# Antibody substitutions against a bS18 acetyltransferase

A loop tyrosine, with a second tyrosine beside it and two arginines just before it, was the most distinctive residue of the site on this target, the [ribosomal protein bS18]-alanine N-acetyltransferase from Actinomycetes. None of these antibodies was made or assayed; all structures and binding effects are predictions.

Target: MTREATEADVAAIAAIEQACFGGSAWSEALVREEVVSDRHVVLVDDDLTAYGAVSLAGETADLDRIAVLPGARGRGIARDVLEELVDRARDLGAGRLLLEVAADNAPAIGLYESFGFDTISTRRGYYAGGVDALVMELTIAEWR

Starting antibody Fv: VH: EVQLLESGGGLVQPGGSLRLSCAASGFTISNFDTNWVRQAPGKGLEWVSSINPDGGNIYYADSVKGRFTISRDNSKNTLYLQMNSLRAEDTAVYYCAGRPGFFGFEVWGQGTTVTVSS VL: DIQMTQSPSSLSASVGDRVTITCRSSQRILNDLNWYQQKPGKAPKLLIFVGTYLASGVPSRFRGSGSETDFTLTISGLQPEDSATYYCQQDNDEDMTFGGGTKVEIK

The two are predicted to dock like this:
Amino acid sequence: MTREATEADVAAIAAIEQACFGGSAWSEALVREEVVSDRHVVLVDDDLTAYGAVSLAGETADLDRIAVLPGARGRGIARDVLEELVDRARDLGAGRLLLEVAADNAPAIGLYESFGFDTISTRRGYYAGGVDALVMELTIAEWR
Amino acid sequence: EVQLLESGGGLVQPGGSLRLSCAASGFTISNFDTNWVRQAPGKGLEWVSSINPDGGNIYYADSVKGRFTISRDNSKNTLYLQMNSLRAEDTAVYYCAGRPGFFGFEVWGQGTTVTVSS
Amino acid sequence: DIQMTQSPSSLSASVGDRVTITCRSSQRILNDLNWYQQKPGKAPKLLIFVGTYLASGVPSRFRGSGSETDFTLTISGLQPEDSATYYCQQDNDEDMTFGGGTKVEIK
């Protein structure tokens, strides 16, 4: 089950960030800004083991984050969160969802491709070790 | 709200050095790629340098390689540009720019002016 | 590196006109093309990203189109506040080069 995050969830989301991203984790202050902003949708699962965030700019939404604690992986939670984020973005008027992902992140790319995301752009050498970033798009009106 | 604020511009002689600073607020600078972009008087925009979110990838325009060094101090949430061996053609307004939404430079500072003149 | 050729270098048009600015890259860059507006004495403002996507708060009279090597910014129904210089920028590779700019003036 997924639900909208509230300010009460900020500490738990920050803990998920630290566990998943370490030194690249969002600060608690940034997490709070995401949760309280009317430009963002932040969802958590009931057990607070996963969260995801999209930002909205008119017709376009951007997938800012999707994270699942290591101990909760392999249960389809990332897929459930992403599905609800897409539904929420559509309900708020977005026609498309964009994201960026490391070209060597096969699990994430596999998840996104299963949702119907297509690669539309590349940022060559964006990540450490010369790894490209892929820009992927989902047309929300055609998503099923 | 996200903001970038540059400082450190000024007048310097050719061959001199100057260090620019860009203080970020409303976002953590190490989570996003951040950039320096310059504009010579009456000229177009020129990308100068970038540092990506993981801190391992730093890039420079050919015109500044070997003379300029981009860096950041995560504890101060601040981006820097160390400019050495300055030339008259480095005279410009220097902007700090970032991609907190990942697509295009969404956030710009007001710029700081560097004048290289004898 | 990737060269961006922008055309025209300047133009003059009336309120209500349709204005077209082109940007051509020296290499194929998929859709990795951004458009910026800059008014005198101000920092640039992002208008369009990834070729066609409108940035937050940008009026719908602005439209990006094209892909690969040939890109177009169209302003439909030019307004007085659109008097500015417009820049394209590729971010397909690490050098993120800008076009030379197009100055749009209102007659």
């Amino acid at each position: 089950m997924t639900r909208e995050a509230t300010e009460a969830d900020v500490a738990a989301i920050a803990a998920i960030e630290q566990a998943c991203f370490g030194g690249s984790a969002w600060s608690e202050a940034l997490v709070r800004e995401e949760v309280v902003s009317d430009r963002h949708v932040v969802l958590v699962d009931d057990d607070l083991t996963a969260y995801g965030a999209v930002s909205l700019a008119g017709e376009t939404a951007d997938l800012d984050r999707i994270a699942v604690l290591p101990g909760a992986r392999g249960r389809g939670i990332a897929r459930d969160v992403l599905e609800e984020l897409v539904d929420r973005a559509r309900d708020l008027g977005a026609g498309r969802l964009l994201l960026e992902v490391a070209a060597d992140n096969a699990p994430a790319i596999g998840l996104y491709e299963s949702f119907g995301f297509d690669t539309i752009s590349t940022r060559r050498g964006y990540y450490a070790g010369g790894v490209d970033a892929l820009v992927m798009e989902l047309t929300i009106a055609e998503w099923r | 709200e996200v903001q970038l604020l540059e400082s450190g511009g000024g007048l310097v002689q050719p061959g001199g050095s100057l260090r620019l600073s860009c203080a970020a607020s409303g976002f953590t600078i190490s989570n996003f790629d951040t950039n320096w972009v310059r504009q010579a008087p009456g000229k177009g925009l020129e990308w100068v340098s970038s540092i990506n979110p993981d801190g391992g990838n730093i890039y420079y325009a050919d015109s500044v390689k070997g003379r300029f060094t981009i860096s950041r101090d995560n504890s101060k949430n601040t981006l820097y540009l160390q400019m050495n061996s300055l030339r008259a053609e480095d005279t410009a307004v220097y902007y700090c720019a970032g991609r907190p939404g990942f697509f295009g430079f969404e956030v710009w500072g007001q710029g700081t002016t560097v004048t290289v003149s004898s | 590196d990737i060269q961006m050729t922008q055309s025209p270098s300047s133009l003059s048009a009336s309120v209500g006109d349709r204005v077209t600015i082109t940007c051509r890259s020296s290499q194929r860059i998929l859709n990795d093309l951004n458009w910026y507006q800059q008014k005198p004495g101000k920092a640039p403002k992002l208008l369009i990203f990834v070729g066609t996507y409108l940035a937050s708060g940008v009026p719908s009279r602005f439209r990006g189109s094209g892909s690969e090597t040939d890109f177009t910014l169209t302003i439909s129904g030019l307004q007085p506040e659109d008097s500015a210089t417009y820049y394209c920028q590729q971010d397909n590779d690490e050098d993120m080069t800008f076009g030379g700019g197009t100055k749009v003036e209102i007659k």

Numbering is sequential along each chain, not by an antibody scheme. Antibody residues are labelled heavy-chain or light-chain, and unlabelled residues are the target's. Each step was compared with the reference, the best design up to that point.

## Light-chain F49I

Light-chain F49I, in the framework, was predicted to be deleterious. Neither this variant nor the starting antibody could be placed reliably on the target, so contacts could not explain the result. The start remained the reference.

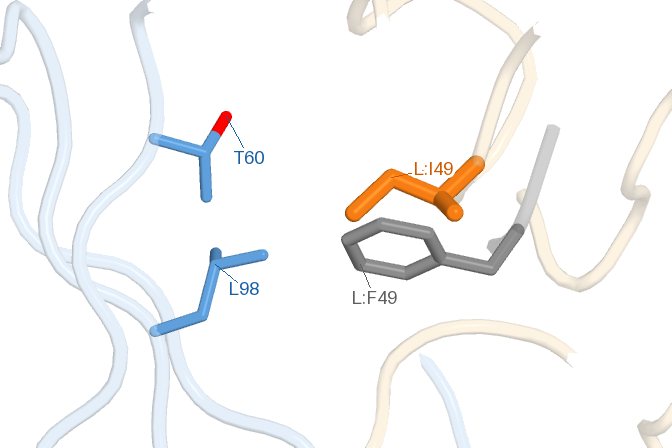
Light-chain F49I with T60 and L98; in close-ups the old side chain is gray, the new one orange and target residues blue. Dashes in these pictures mark polar contacts in a single prediction; the text follows the consensus of the predictions, so the two can differ.

## Heavy-chain F103M

In CDR-H3, heavy-chain F103M was predicted to be neutral. The binding geometry stayed uncertain with either hydrophobic side chain, and phenylalanine was retained.

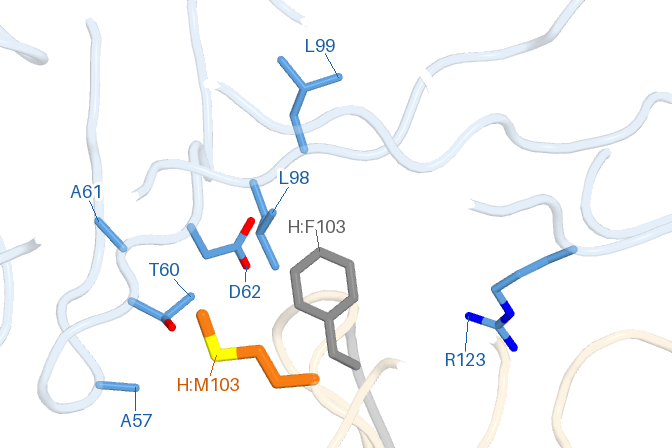
Heavy-chain F103M with target residues including A57, T60 and D62.

## Heavy-chain P53R

Heavy-chain P53R was predicted to stabilize the complex and became the reference. The antibody now took a defined position, with this CDR-H2 arginine hydrogen-bonded to the loop tyrosine Y126. Proline has no hydrogen-bond donor, so the long polar side chain may have supplied an anchor.

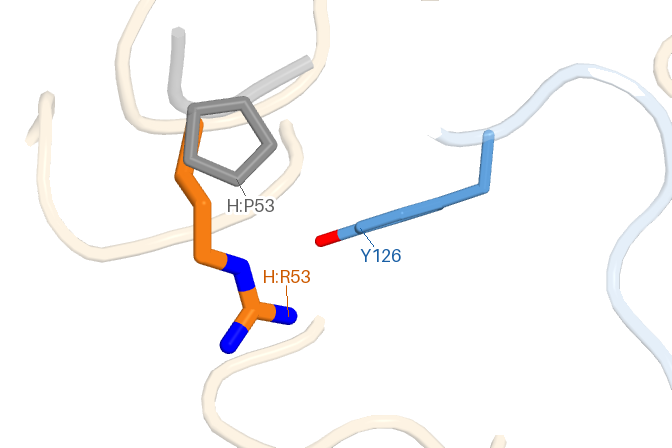
Heavy-chain P53R with Y126, the old binder laid onto the new pose.

## Heavy-chain N31R

With heavy-chain N31R in CDR-H1, predicted affinity was higher, and the substitution was kept. Asparagine had made no lasting contact. Arginine lay against W26 and L30 and formed salt bridges with helix residue E34 and strand residue D64. Its reach and positive charge probably suited this acidic patch.

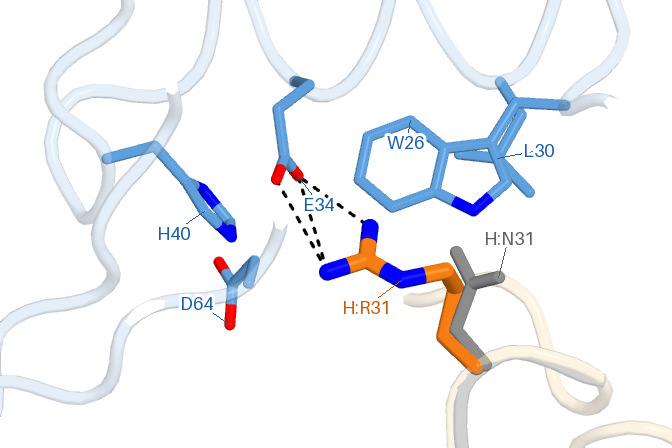
Heavy-chain N31R with W26, L30, E34 and D64, the old binder laid onto the new pose.

## Heavy-chain F102I

Heavy-chain F102I, in CDR-H3, was predicted to be beneficial and was carried forward. Phenylalanine had rested on E100 and Y126, with a backbone hydrogen bond to R123. Isoleucine instead settled against D62, L98, E100 and V135. Heavy-chain R53 gained a salt bridge with E100, and heavy-chain F103 reached A57. The smaller, branched side chain apparently fitted the strand surface better.

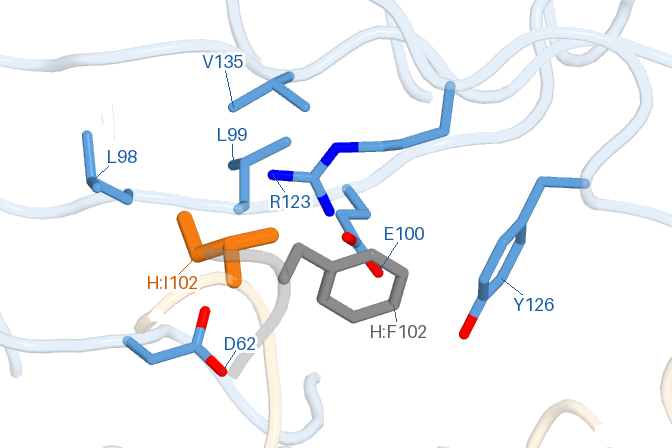
Heavy-chain F102I with D62, L98, E100, Y126 and V135.

## Heavy-chain I102W

Heavy-chain I102W was predicted to destabilize the complex, so isoleucine stayed. Tryptophan touched L99 and E100 and bonded to R123 through its backbone, but gave up D62, L98 and V135. Heavy-chain R53 lost its salt bridge, heavy-chain N57 its bond to G125, and heavy-chain F103 its contact with D62. Both aromatics therefore seemed too bulky here.

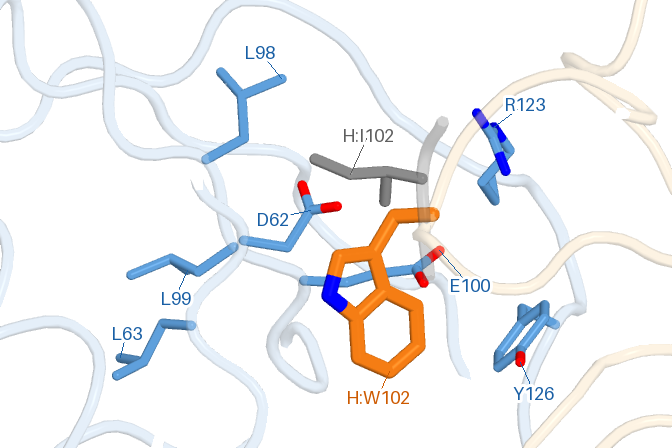
Heavy-chain I102W with D62, L98, L99, E100 and R123.

## Heavy-chain D33Q

Predicted affinity was essentially unchanged by heavy-chain D33Q in CDR-H1, and aspartate was retained. It had hydrogen-bonded to Y126 and rested against it, whereas glutamine only grazed it. Heavy-chain N52 and R53 also lost interactions with Y126. New contacts, from the heavy-chain I102 backbone to D62 and from light-chain Y53 to E137, may have compensated.

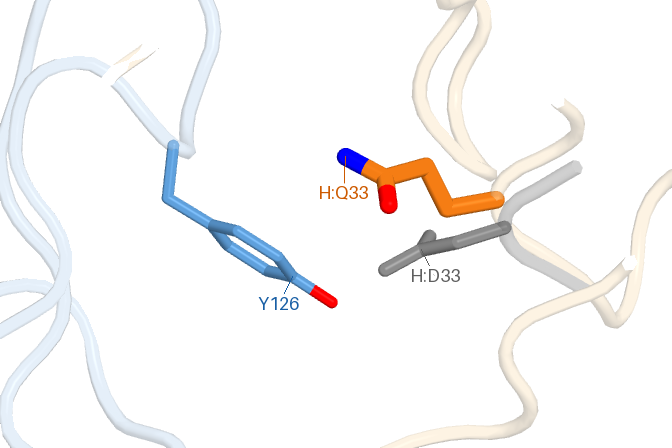
Heavy-chain D33Q with Y126.

## Heavy-chain G101L

Heavy-chain G101L was predicted to be damaging and was dropped. The CDR-H3 glycine had skimmed D62, E100 and R123, while leucine pressed against E100. Light-chain D32 and V50 gained contacts along I120–T122, but heavy-chain N57 lost its bond to G125. The added side chain may have pushed the antibody into a poorer fit.

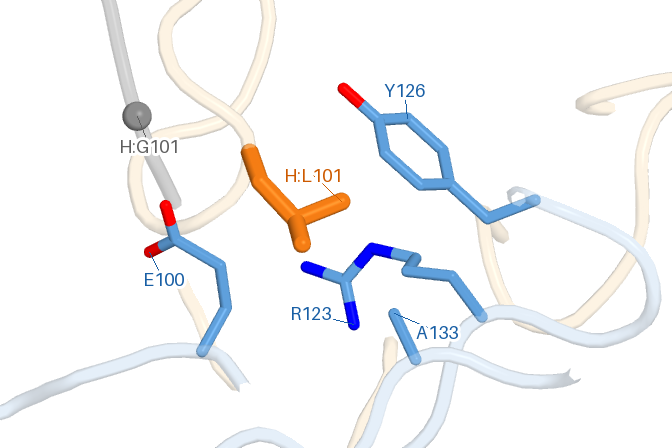
Heavy-chain G101L with E100, R123 and Y126, the old binder laid onto the new pose.

## Heavy-chain T28S and light-chain L30E/N31K/N92Y

Together, heavy-chain T28S and light-chain L30E/N31K/N92Y were predicted to be advantageous, and all entered the reference. In CDR-H1, serine kept threonine's hydrogen bonds to E33 but lost contact with the target's L30.

In CDR-L1, glutamate added hydrogen bonds to S121 and T122, where leucine had only packed. Lysine bonded to S121 through its backbone, replacing asparagine's bond to the I120 backbone. In CDR-L3, tyrosine kept the backbone pairing with R124 and traded another hydrogen bond for packing against T122 and R124. The heavy-chain I102 backbone also bonded to D62. A better match to this polar strand was plausible, but no single substitution could be credited.

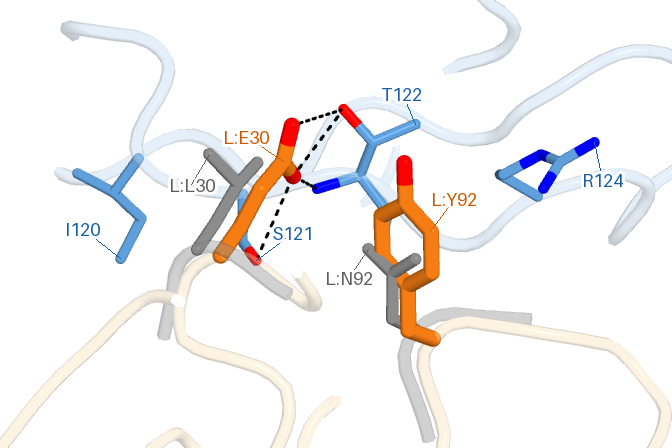
Light-chain N92Y and L30E with I120, S121, T122 and R124.

## Heavy-chain N52Y/N57T/R99Q and light-chain E94Q

Heavy-chain N52Y/N57T/R99Q with light-chain E94Q was predicted to be neutral overall and was not adopted. The CDR-H2 asparagines had both bonded to the backbone of the tyrosine loop. The new tyrosine stayed against Y126 but bonded to R123 instead, and threonine only brushed the loop.

In CDR-H3, glutamine removed a positive charge near R123, while the CDR-L3 position remained peripheral. Heavy-chain F103 shifted from A57 toward L98 and V135, and the heavy-chain R53–E100 and heavy-chain I102–D62 bonds disappeared. Gains and losses may have cancelled.

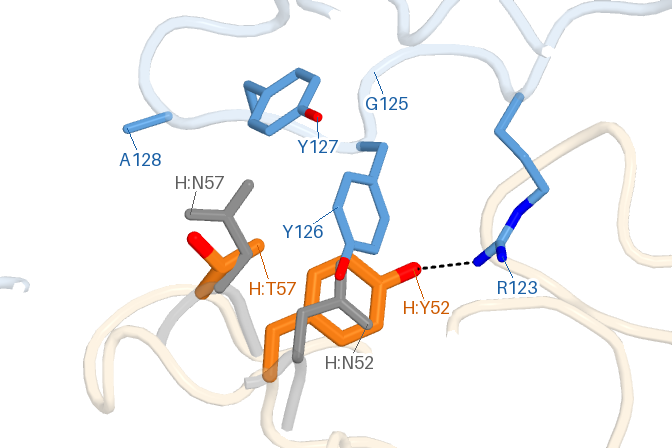
Heavy-chain N57T and N52Y with R123, Y126, Y127 and A128.

## Light-chain D32S

Light-chain D32S, in CDR-L1, was predicted to stabilize the complex and was kept. Aspartate had hydrogen-bonded to S121. Serine did too, adding a bond from its own backbone to S121 and another to the T122 backbone. Light-chain E30 loosened its hold on these residues, while heavy-chain R99 met R123 and light-chain Y53 met E137. A small, uncharged hydroxyl group probably allowed a closer approach to the strand.

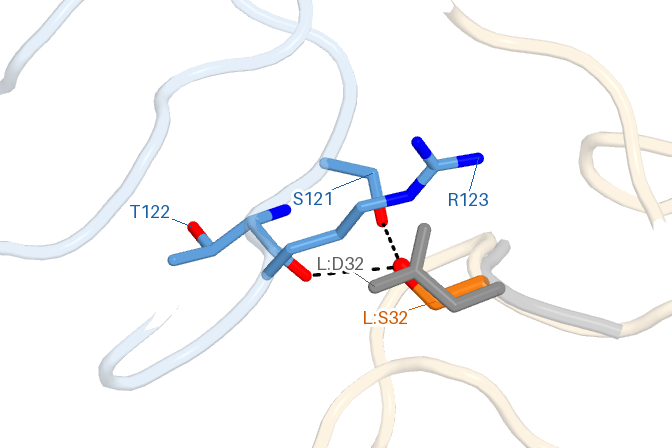
Light-chain D32S with S121, T122 and R123.

## Light-chain S56P

In CDR-L2, light-chain S56P was predicted to be tolerated, without benefit, so serine stayed. Proline rested on A57, where serine had only skimmed A57 and G58, and the heavy-chain F103 backbone bonded to R123. These additions apparently mattered little.

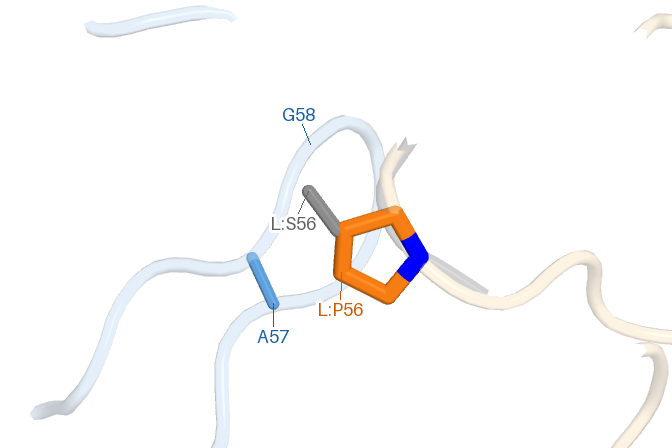
Light-chain S56P with A57 and G58.

## Heavy-chain R99Y

Predicted affinity was lower with heavy-chain R99Y, which was discarded. The CDR-H3 arginine had lain against R123 despite their like charges, whereas tyrosine found no stable partner. Heavy-chain F103 gained L98 and V135, but heavy-chain I102 lost D62 and heavy-chain S28 its backbone bond to E33. Since glutamine had been tolerated within a combined step, a poorly fitting ring seemed a likelier cause than the lost charge.

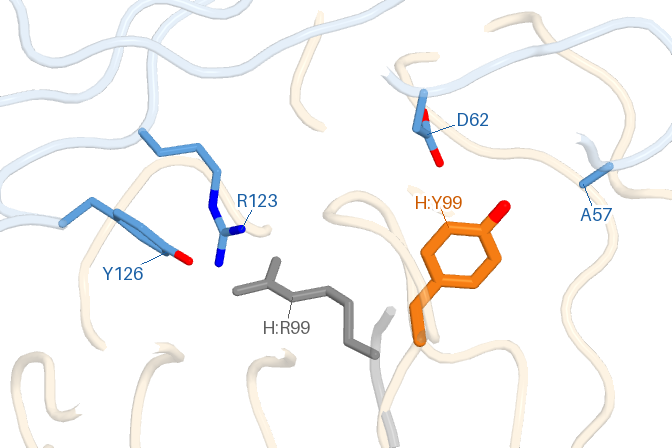
Heavy-chain R99Y with D62, R123 and Y126.

## Light-chain Y53F

Light-chain Y53F, in CDR-L2, was predicted to be neutral, and tyrosine remained. Phenylalanine kept the packing against R96 and L98 and reached I120, but lost the contact and hydrogen bond with E137. The hydroxyl thus appeared dispensable.

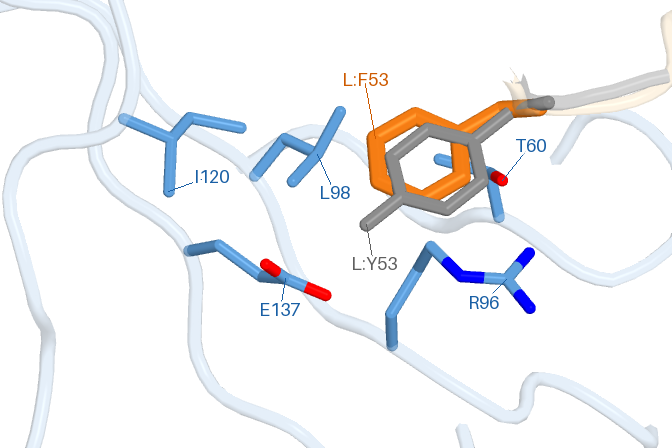
Light-chain Y53F with R96, L98, I120 and E137.

## Light-chain F49N

Light-chain F49N was predicted to be deleterious and was set aside. The framework phenylalanine had leaned on T60, but asparagine made no persistent contact, and heavy-chain R53 lost its salt bridge with E100. As isoleucine had also fared worse, the aromatic ring may have mattered beyond hydrophobicity alone.

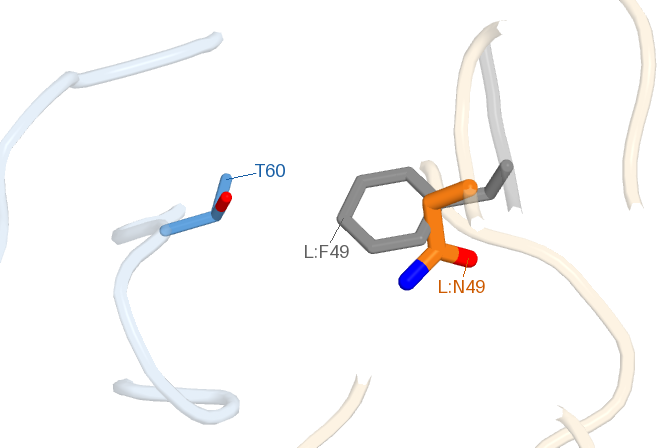
Light-chain F49N with T60.

## Heavy-chain R53K

Heavy-chain R53K left predicted affinity about the same, and arginine was retained. Lysine preserved this CDR-H2 position's hydrogen bond to Y126 but not the salt bridge with E100, suggesting that the bridge contributed little.

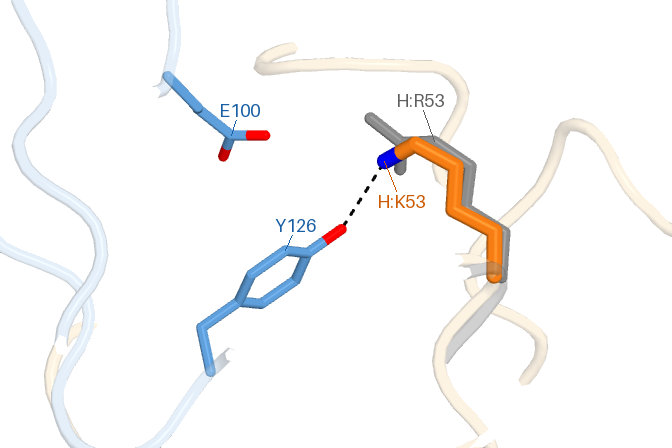
Heavy-chain R53K with E100 and Y126.

## The resulting design

The best design carried heavy-chain T28S/N31R/P53R/F102I and light-chain L30E/N31K/D32S/N92Y. Its predicted affinity was far higher than that of the start, and its interface was modelled with confidence.

Final antibody Fv: VH: EVQLLESGGGLVQPGGSLRLSCAASGFSISRFDTNWVRQAPGKGLEWVSSINRDGGNIYYADSVKGRFTISRDNSKNTLYLQMNSLRAEDTAVYYCAGRPGIFGFEVWGQGTTVTVSS VL: DIQMTQSPSSLSASVGDRVTITCRSSQRIEKSLNWYQQKPGKAPKLLIFVGTYLASGVPSRFRGSGSETDFTLTISGLQPEDSATYYCQQDYDEDMTFGGGTKVEIK

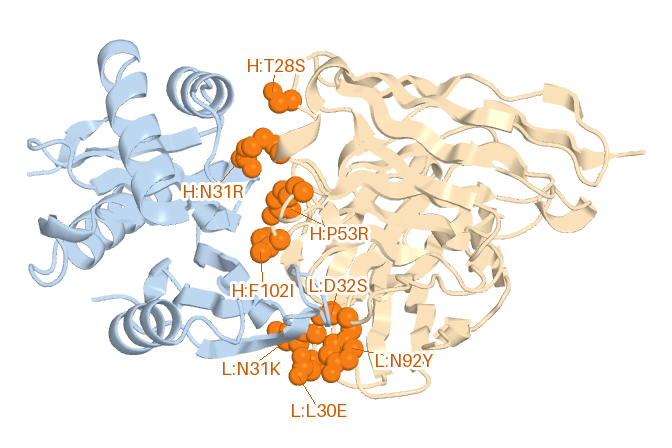
The whole final complex, with the target pale blue, the binder pale orange and side chains that differ from the start as orange spheres.

## What the target wanted

The predictions favored a long, basic hydrogen-bond donor at heavy-chain 53 facing Y126, with heavy-chain D33, N52 and N57 also holding that loop. They favored arginine at heavy-chain 31 for E34 and D64. In CDR-H3, glycine at heavy-chain 101 and a compact aliphatic residue at heavy-chain 102 suited the strands around D62, L98 and E100.

Along S121–R124, the predictions favored a small hydroxyl side chain at light-chain 32. Light-chain E30 and Y92 lay alongside, though their benefit was never isolated, and light-chain D91 and D93 paired with R123 and R124. Aromatic rings at light-chain 49 and 53 covered T60, R96 and L98.

The predictions argued against aromatics at heavy-chain 102, leucine at heavy-chain 101, tyrosine at heavy-chain 99, and replacing light-chain F49 with isoleucine or asparagine.